Design review of a minibinder against head-tail joining protein

The binder covered a largely hydrophobic surface of head-tail joining protein, formed by its helical N-terminal region and neighboring strands, with charged residues at the rim.

Target sequence: MNFYEGLRDDTAGPLIAQFGQLATYRVFGAETYDNATGKTTKGSPTDTAIQMLDLPMREREFTEAVTAQADAMLLVAAKELNAAGVTPAVDNEVIFGSKTYRILSINTVGPSSVAVIYKMAVQNA

Starting binder sequence: DDEEEEEEFEEEVRKVLDALAETFESLYEYYPERGGPDAEKALAAIREMAKKLGEKAKKILND

Folding the sequences together gives this model.
Amino acid sequence: MNFYEGLRDDTAGPLIAQFGQLATYRVFGAETYDNATGKTTKGSPTDTAIQMLDLPMREREFTEAVTAQADAMLLVAAKELNAAGVTPAVDNEVIFGSKTYRILSINTVGPSSVAVIYKMAVQNA
Amino acid sequence: DDEEEEEEFEEEVRKVLDALAETFESLYEYYPERGGPDAEKALAAIREMAKKLGEKAKKILND
Repeated sequence: MNFYEGLRDDTAGPLIAQFGQLATYRVFGAETYDNATGKTTKGSPTDTAIQMLDLPMREREFTEAVTAQADAMLLVAAKELNAAGVTPAVDNEVIFGSKTYRILSINTVGPSSVAVIYKMAVQNA
Repeated sequence: DDEEEEEEFEEEVRKVLDALAETFESLYEYYPERGGPDAEKALAAIREMAKKLGEKAKKILND
């Protein structure tokens, strides 16, 4: 385990779990094309329980365009996403309490090879 | 020179540690009641590591 993996798993993850709550991280399967309507639809969702918390949106962490659209920023444990084999992506969804969010943008803390935490700008879905 | 590469790597680690510390200190601003001795210990460890790397970089610059 390299230094950044230790930060992810032994420090950042437990801190996020202590301040946060369990939420549902939703990944959609392959899109399907409906010949009758000409529409593309998202595939069936796969849900994973991930520790995270919501925070007020901070402008300096994201672009002005993203900040104008976002309703919150999620602080997400990379430990648990990595353990579940989930690569987070824009347009994935999060169910946090009674709210459903769609991911607009993802910033990482950590080197390119190891995400220690994710900061996600999200919009009410 | 190996000193320049080591200095660049250590500065990268320090920046990551500073970003983590800033992020988790803000959690105490928003959710102070959710903190505790384990969280305080972890945050202090992150801060101490970042401080030690900053002090090492200053010594290199002063040589």

The first helix of the 63-residue binder ran from target Phe3 and Tyr4, past Val109 and Leu75, to Phe19 and Leu55. Its second helix lay against target Phe3, Thr11 and Leu15. All structures and outcomes here were computed, and none was measured in an experiment.

1. With Glu12Ile/Thr23Glu/Leu27Tyr, recognition of the target was predicted to deteriorate relative to the start. In the binder's first helix, Thr23 had hydrogen-bonded to target Lys119, and Leu27 had nestled among target Phe19, Leu53, Leu55 and Leu75. The variant could not be placed reliably; a new charge and a larger ring may have suited this hydrophobic area poorly.

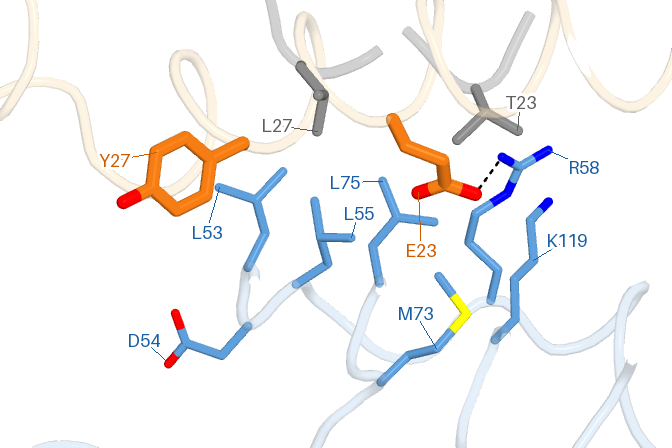
Thr23Glu and Leu27Tyr are shown with old side chains gray, new ones orange, and target residues, including Leu55, Leu75 and Lys119, blue. Only one of the repeated predictions is pictured each time, with dashes for its possible hydrogen bonds; the text counts only contacts that most of the models share.

2. The predicted affinity of Ser26Val/Glu29Leu was compromised. Both original first-helix residues had only grazed target Arg58, and no dependable pose emerged, so the contacts did not explain the loss.

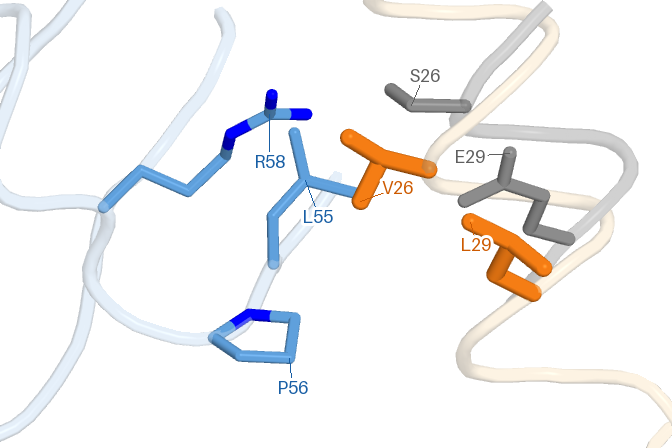
Ser26Val and Glu29Leu are shown with target Leu55, Pro56 and Arg58.

3. Benchmarked against the running best, Val16Ile/Glu22Asp/Arg34Gln/Ala39Gly ranked lower for predicted binding. Binder Val16 had rested on target Tyr4 and Gly110, while binder Arg34 had hydrogen-bonded with target Gln18 and Phe19. The new pose was uncertain. Disturbing these contacts, or loosening the second helix with glycine, could have contributed.

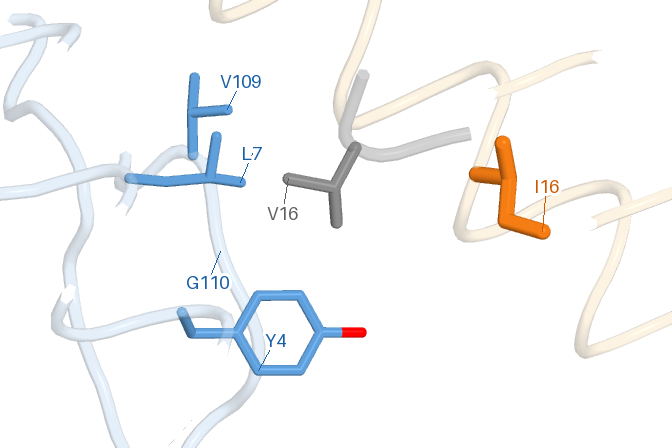
Val16Ile is overlaid on the earlier pose, with target Tyr4, Leu7 and Gly110.

4. Leu20Glu/Arg34Asn was expected to weaken recognition. Binder Leu20, midway along the first helix, had sat among target Leu7, Val109, Val116 and Ile117. Burying a carboxylate there was probably costly, although the variant had no trustworthy placement and had also lost its Arg34.

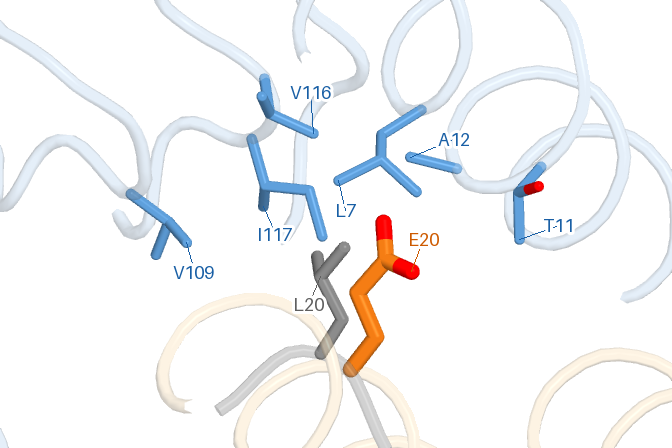
Leu20Glu is shown with target Leu7, Val109, Val116 and Ile117.

5. Computed affinity for Val16Leu/Leu20Gln/Ile46Leu declined. The same hydrophobic pocket was offered a polar side chain, this time uncharged, and second-helix Ile46, which had touched target Thr11, changed shape. The pose was unresolved, but the result suggested that polarity at binder position 20 was unwelcome even without charge.

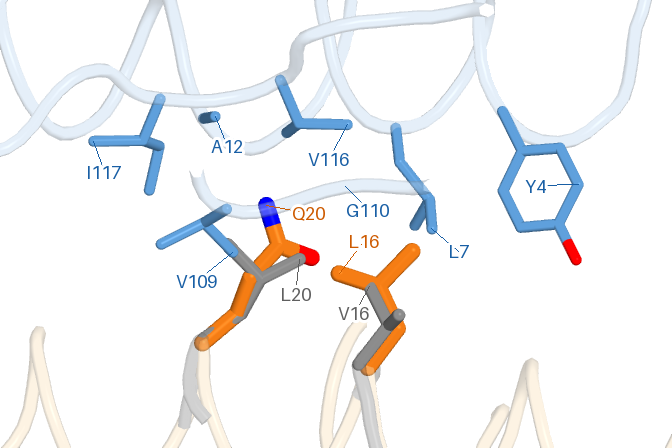
Val16Leu and Leu20Gln are shown with target Tyr4, Leu7 and Val109.

6. Against the running best, still the starting design, Phe9Ala/Glu22Asp/Arg34Thr ranked lower for modelled binding. Binder Phe9 had only brushed target Tyr4, whereas binder Glu22 had formed a salt bridge with target Arg60. Shorter side chains at 22 and 34 may have fallen short of their partners, though no reliable structure showed this.

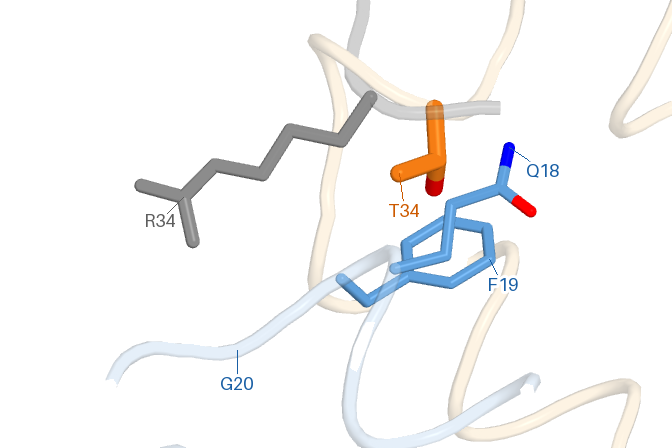
Arg34Thr is overlaid on the earlier pose, with target Gln18, Phe19 and Gly20.

7. With Phe9His/Thr23Ile/Ile60Glu, recognition was predicted to improve, and this became the running best. Binder Ile23 gave up the hydrogen bond to target Lys119 but still packed against that residue and target Leu75, suggesting that a nonpolar side chain suited the site. Second-helix Glu60 newly met target Phe3, while binder His9 remained peripheral. The pose shifted, giving binder Val13 a backbone hydrogen bond to target Tyr4 and drawing binder Leu20 off target Val116 and Ile117. No single mutation could be credited.

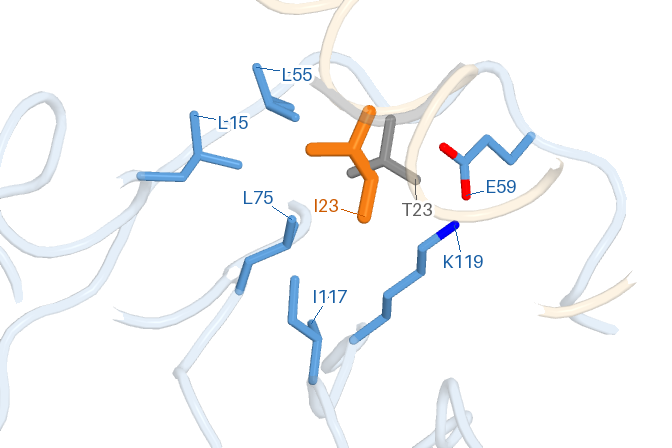
Thr23Ile is shown with target Leu75, Ile117 and Lys119.

8. Predicted affinity for Phe24Tyr/Glu60Leu was severely compromised. First-helix Phe24 had lain against target Thr11 and Leu15, where an added hydroxyl may have lacked room or a partner. The binder's contact with target Phe3 through Glu60 was also at stake, and the uncertain pose left the cause open.

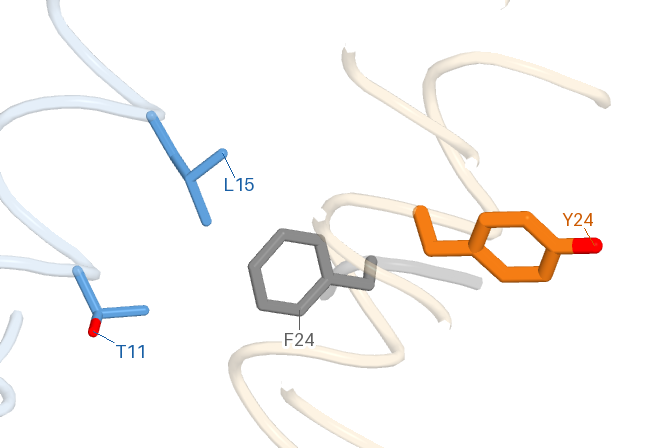
Phe24Tyr is shown with target Thr11 and Leu15.

9. Benchmarked against the running best, Ile23Val/Ile46Leu/Met49Ala ranked lower for predicted binding. Binder Val23 kept target Leu75 but lost target Lys119. On the second helix, Leu46 no longer reached target Phe19, and Ala49 gave up methionine's packing against target Pro14, Leu15, Gln18 and Phe19. The binder shifted and gained some first-helix contacts, apparently too little to compensate.

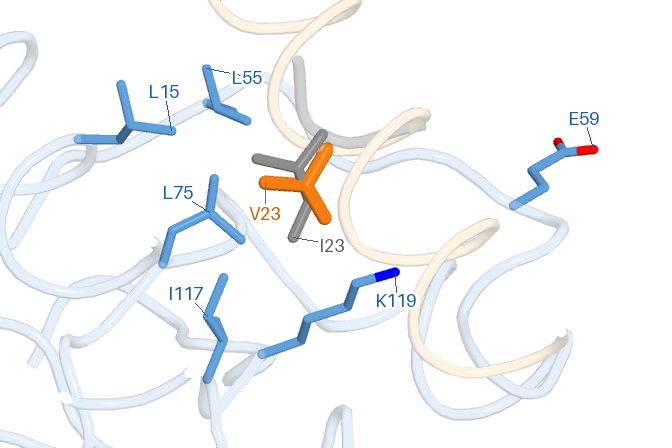
Ile23Val is shown with target Leu75, Ile117 and Lys119.

10. Glu25Lys/Ala45Leu was expected to improve recognition, and both mutations were carried forward. Second-helix Leu45 packed against target Gln18 and Phe19, which alanine had scarcely reached, while binder Met49 withdrew from them. Binder Lys25 only skimmed target Arg58. Better coverage of the target's aromatic ring seemed the likelier cause, but was not tested alone.

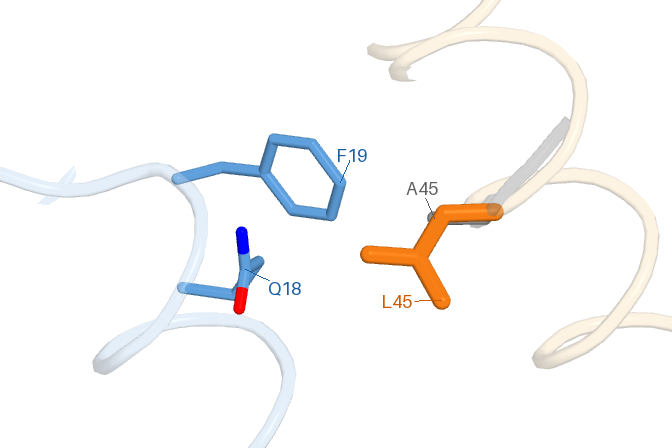
Ala45Leu is shown with target Gln18 and Phe19.

11. Computed affinity for Leu20His/Phe24Leu/Ser26Glu/Glu60Asp fell sharply. Binder Leu20 had engaged target Leu7 and Val109, and binder Phe24 had covered target Thr11 and Leu15. No credible pose remained. Adding a polar ring at one central position while removing a hydrophobic ring from the next plausibly disrupted the core of the interface.

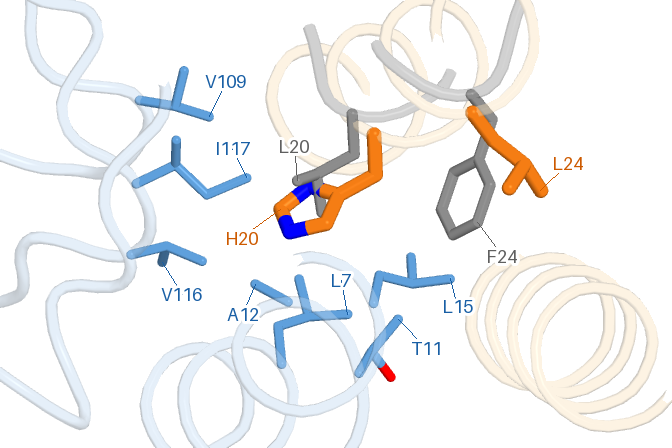
Leu20His and Phe24Leu are shown with target Leu7, Thr11, Leu15 and Val109.

12. Compared with the running best, Glu12Met/Lys56Asn ranked lower for modelled binding. Binder Met12 retained glutamate's contacts with target Tyr4 and Pro111, and second-helix Asn56 grazed only target Phe3. Binder Ser26 gained a hydrogen bond to target Arg58, but binder Leu17, Leu20 and Ile23 lost target Leu7, Val109 and Ile117, respectively. The looser central packing may have outweighed that gain.

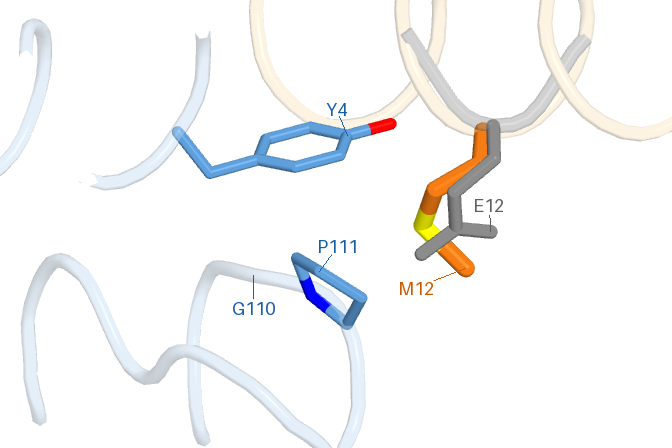
Glu12Met is shown with target Tyr4, Gly110 and Pro111.

13. With Leu27Trp/Glu60Phe, recognition was predicted to deteriorate greatly. Binder Leu27 had fitted among target Leu15, Phe19, Leu53 and Leu55, a pocket perhaps too small for tryptophan. The variant could not be positioned with confidence, and replacing the glutamate beside target Phe3 may also have mattered.

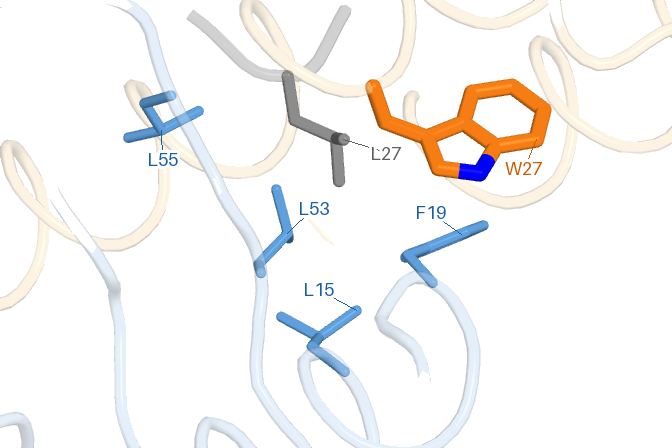
Leu27Trp is shown with target Leu15, Phe19, Leu53 and Leu55.

14. Predicted affinity for Glu12Arg/Phe24Tyr was heavily compromised. A longer, positive side chain replaced the glutamate lying on target Tyr4 and Pro111, and the pose was indeterminate. Phe24Tyr had also accompanied the large drop in trial 8, which strengthened suspicion of its hydroxyl without isolating it.

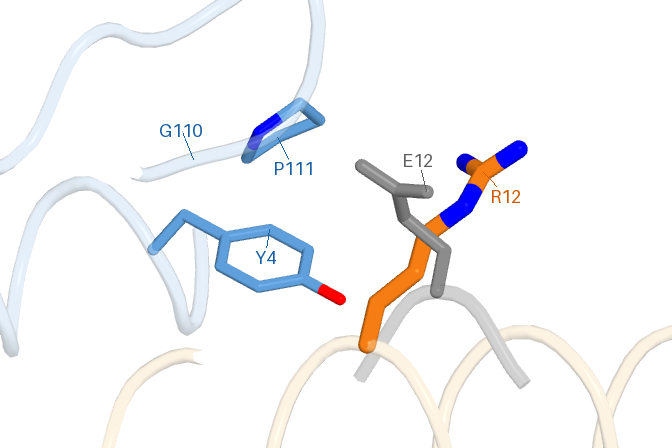
Glu12Arg is shown with target Tyr4, Gly110 and Pro111.

15. Benchmarked against the running best, Glu12Lys/Phe24Met/Leu27Val/Tyr31Asn ranked far lower for predicted binding. Binder Phe24, Leu27 and Tyr31 had formed a ridge along successive helical turns, covering target Leu15 and Phe19. Trimming that ridge probably removed important packing, though there was no dependable model to inspect.

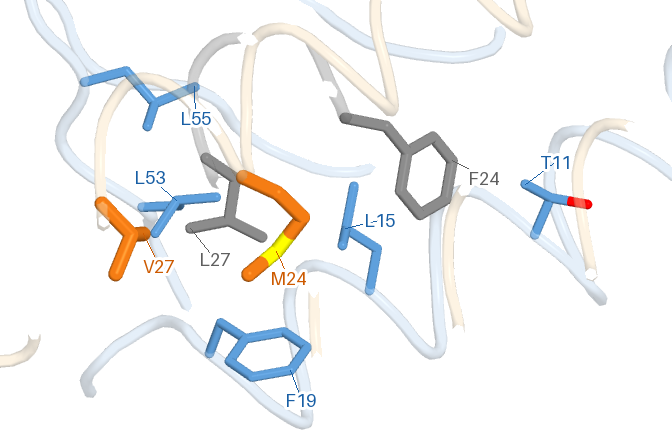
Leu27Val and Phe24Met are overlaid on the earlier pose, with target Leu15, Phe19 and Leu55.

16. With Asp1Ser/Leu17Val/Glu22Asp/Ser26Gln, recognition was expected to improve, making this the running best. In the first helix, Gln26 packed against target Leu55, which serine had only brushed, and Val17 kept target Phe3 but released target Leu7. Binder Leu20 regained target Val116, and Ser1, in the binder's terminal loop, made no lasting contact. Shortening binder Glu22 removed its salt bridge, by then with target Arg58, so that pairing appeared dispensable. The added packing may have explained the gain.

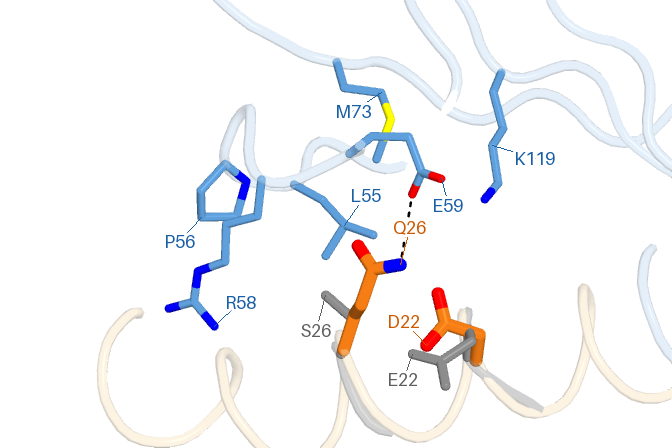
Ser26Gln and Glu22Asp are shown with target Leu55, Pro56 and Arg58.

17. Modelled affinity for Val16Met/Tyr31Val/Ala42Thr/Met49Leu dropped steeply. Methionine may have crowded the site of binder Val16 against target Tyr4 and Gly110. The replacements for binder Tyr31 and Met49 offered less reach toward target Phe19, Pro14 and Leu15. Without a settled pose, these remained possibilities.

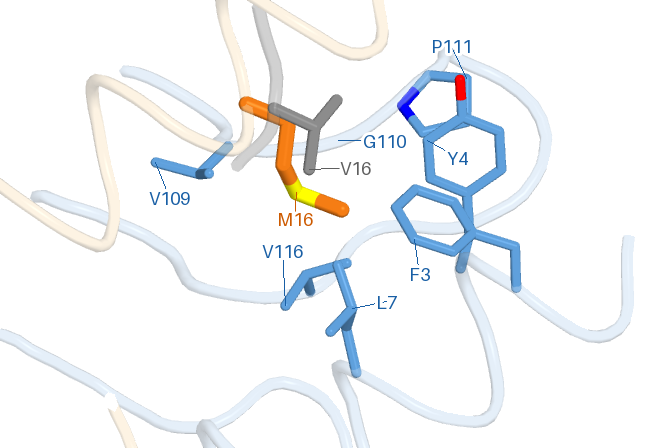
Val16Met is shown with target Tyr4, Val109 and Gly110.

18. Against the running best, Leu27Glu/Glu29His/Met49Phe/Leu53Met ranked far lower for computed binding. A charge at binder position 27 was probably ill suited to target Phe19, Leu53 and Leu55, and a rigid ring at 49 may have fitted target Pro14 and Leu15 less well than flexible methionine. The variant's own contacts could not be established.

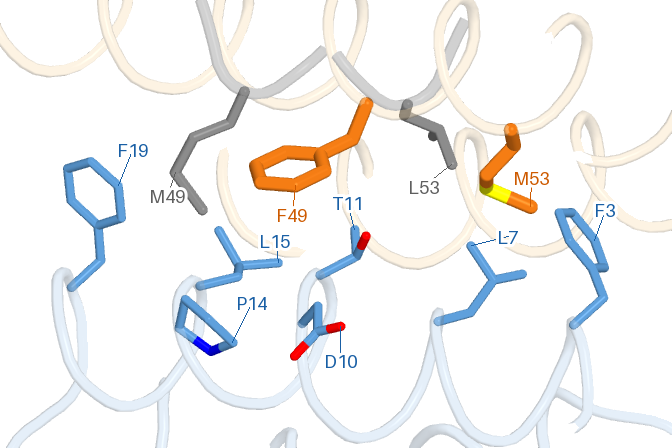
Binder Met49Phe and Leu53Met are overlaid on the earlier pose, with target Leu7, Thr11, Pro14 and Leu15.

The best design overall came from trial 16 and retained the mutations of trials 7 and 10. It ranked far above the start for predicted binding, with a confidently modelled interface.

Final binder sequence: SDEEEEEEHEEEVRKVVDALADIFKQLYEYYPERGGPDAEKALALIREMAKKLGEKAKKELND

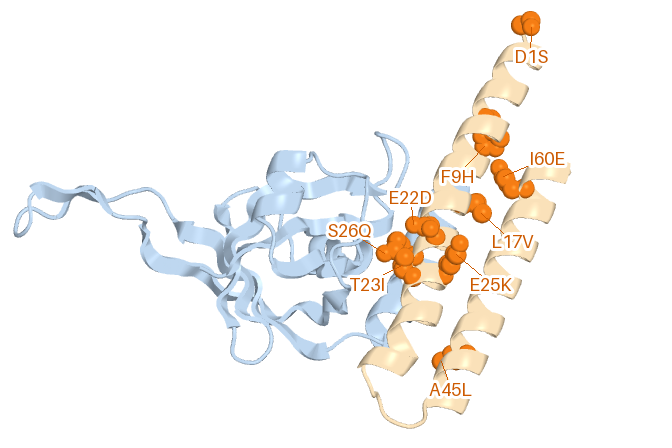
The final complex is shown with the target pale blue, the binder pale orange, and side chains that differ from the start as orange spheres.

The predictions favored a closely fitted hydrophobic face on the binder's first helix. Small valines at 13, 16 and 17 covered the region of target Phe3 and Tyr4. Leucine at 20 met target Leu7 and Val109, isoleucine at 23 met target Leu75 and Lys119, and phenylalanine at 24 met target Thr11 and Leu15. Leucine at 27 and tyrosines at 30 and 31 covered the patch around target Phe19 and Leu55. On the second helix, sizeable nonpolar side chains, Leu45, Ile46 and Met49, covered target Pro14, Leu15, Gln18 and Phe19. At the edges, the favored binder kept polar Glu12, Gln26, Glu60 and Arg34, the last forming a salt bridge with target Asp54.

The predictions disfavored polar residues at binder position 20, charge at 23 or 27, extra bulk at 16 or 27, trimming of Ile23, Leu27, Tyr31 or Met49, and replacement of Phe24, even by tyrosine. Because every trial combined mutations, each of these preferences remained an inference.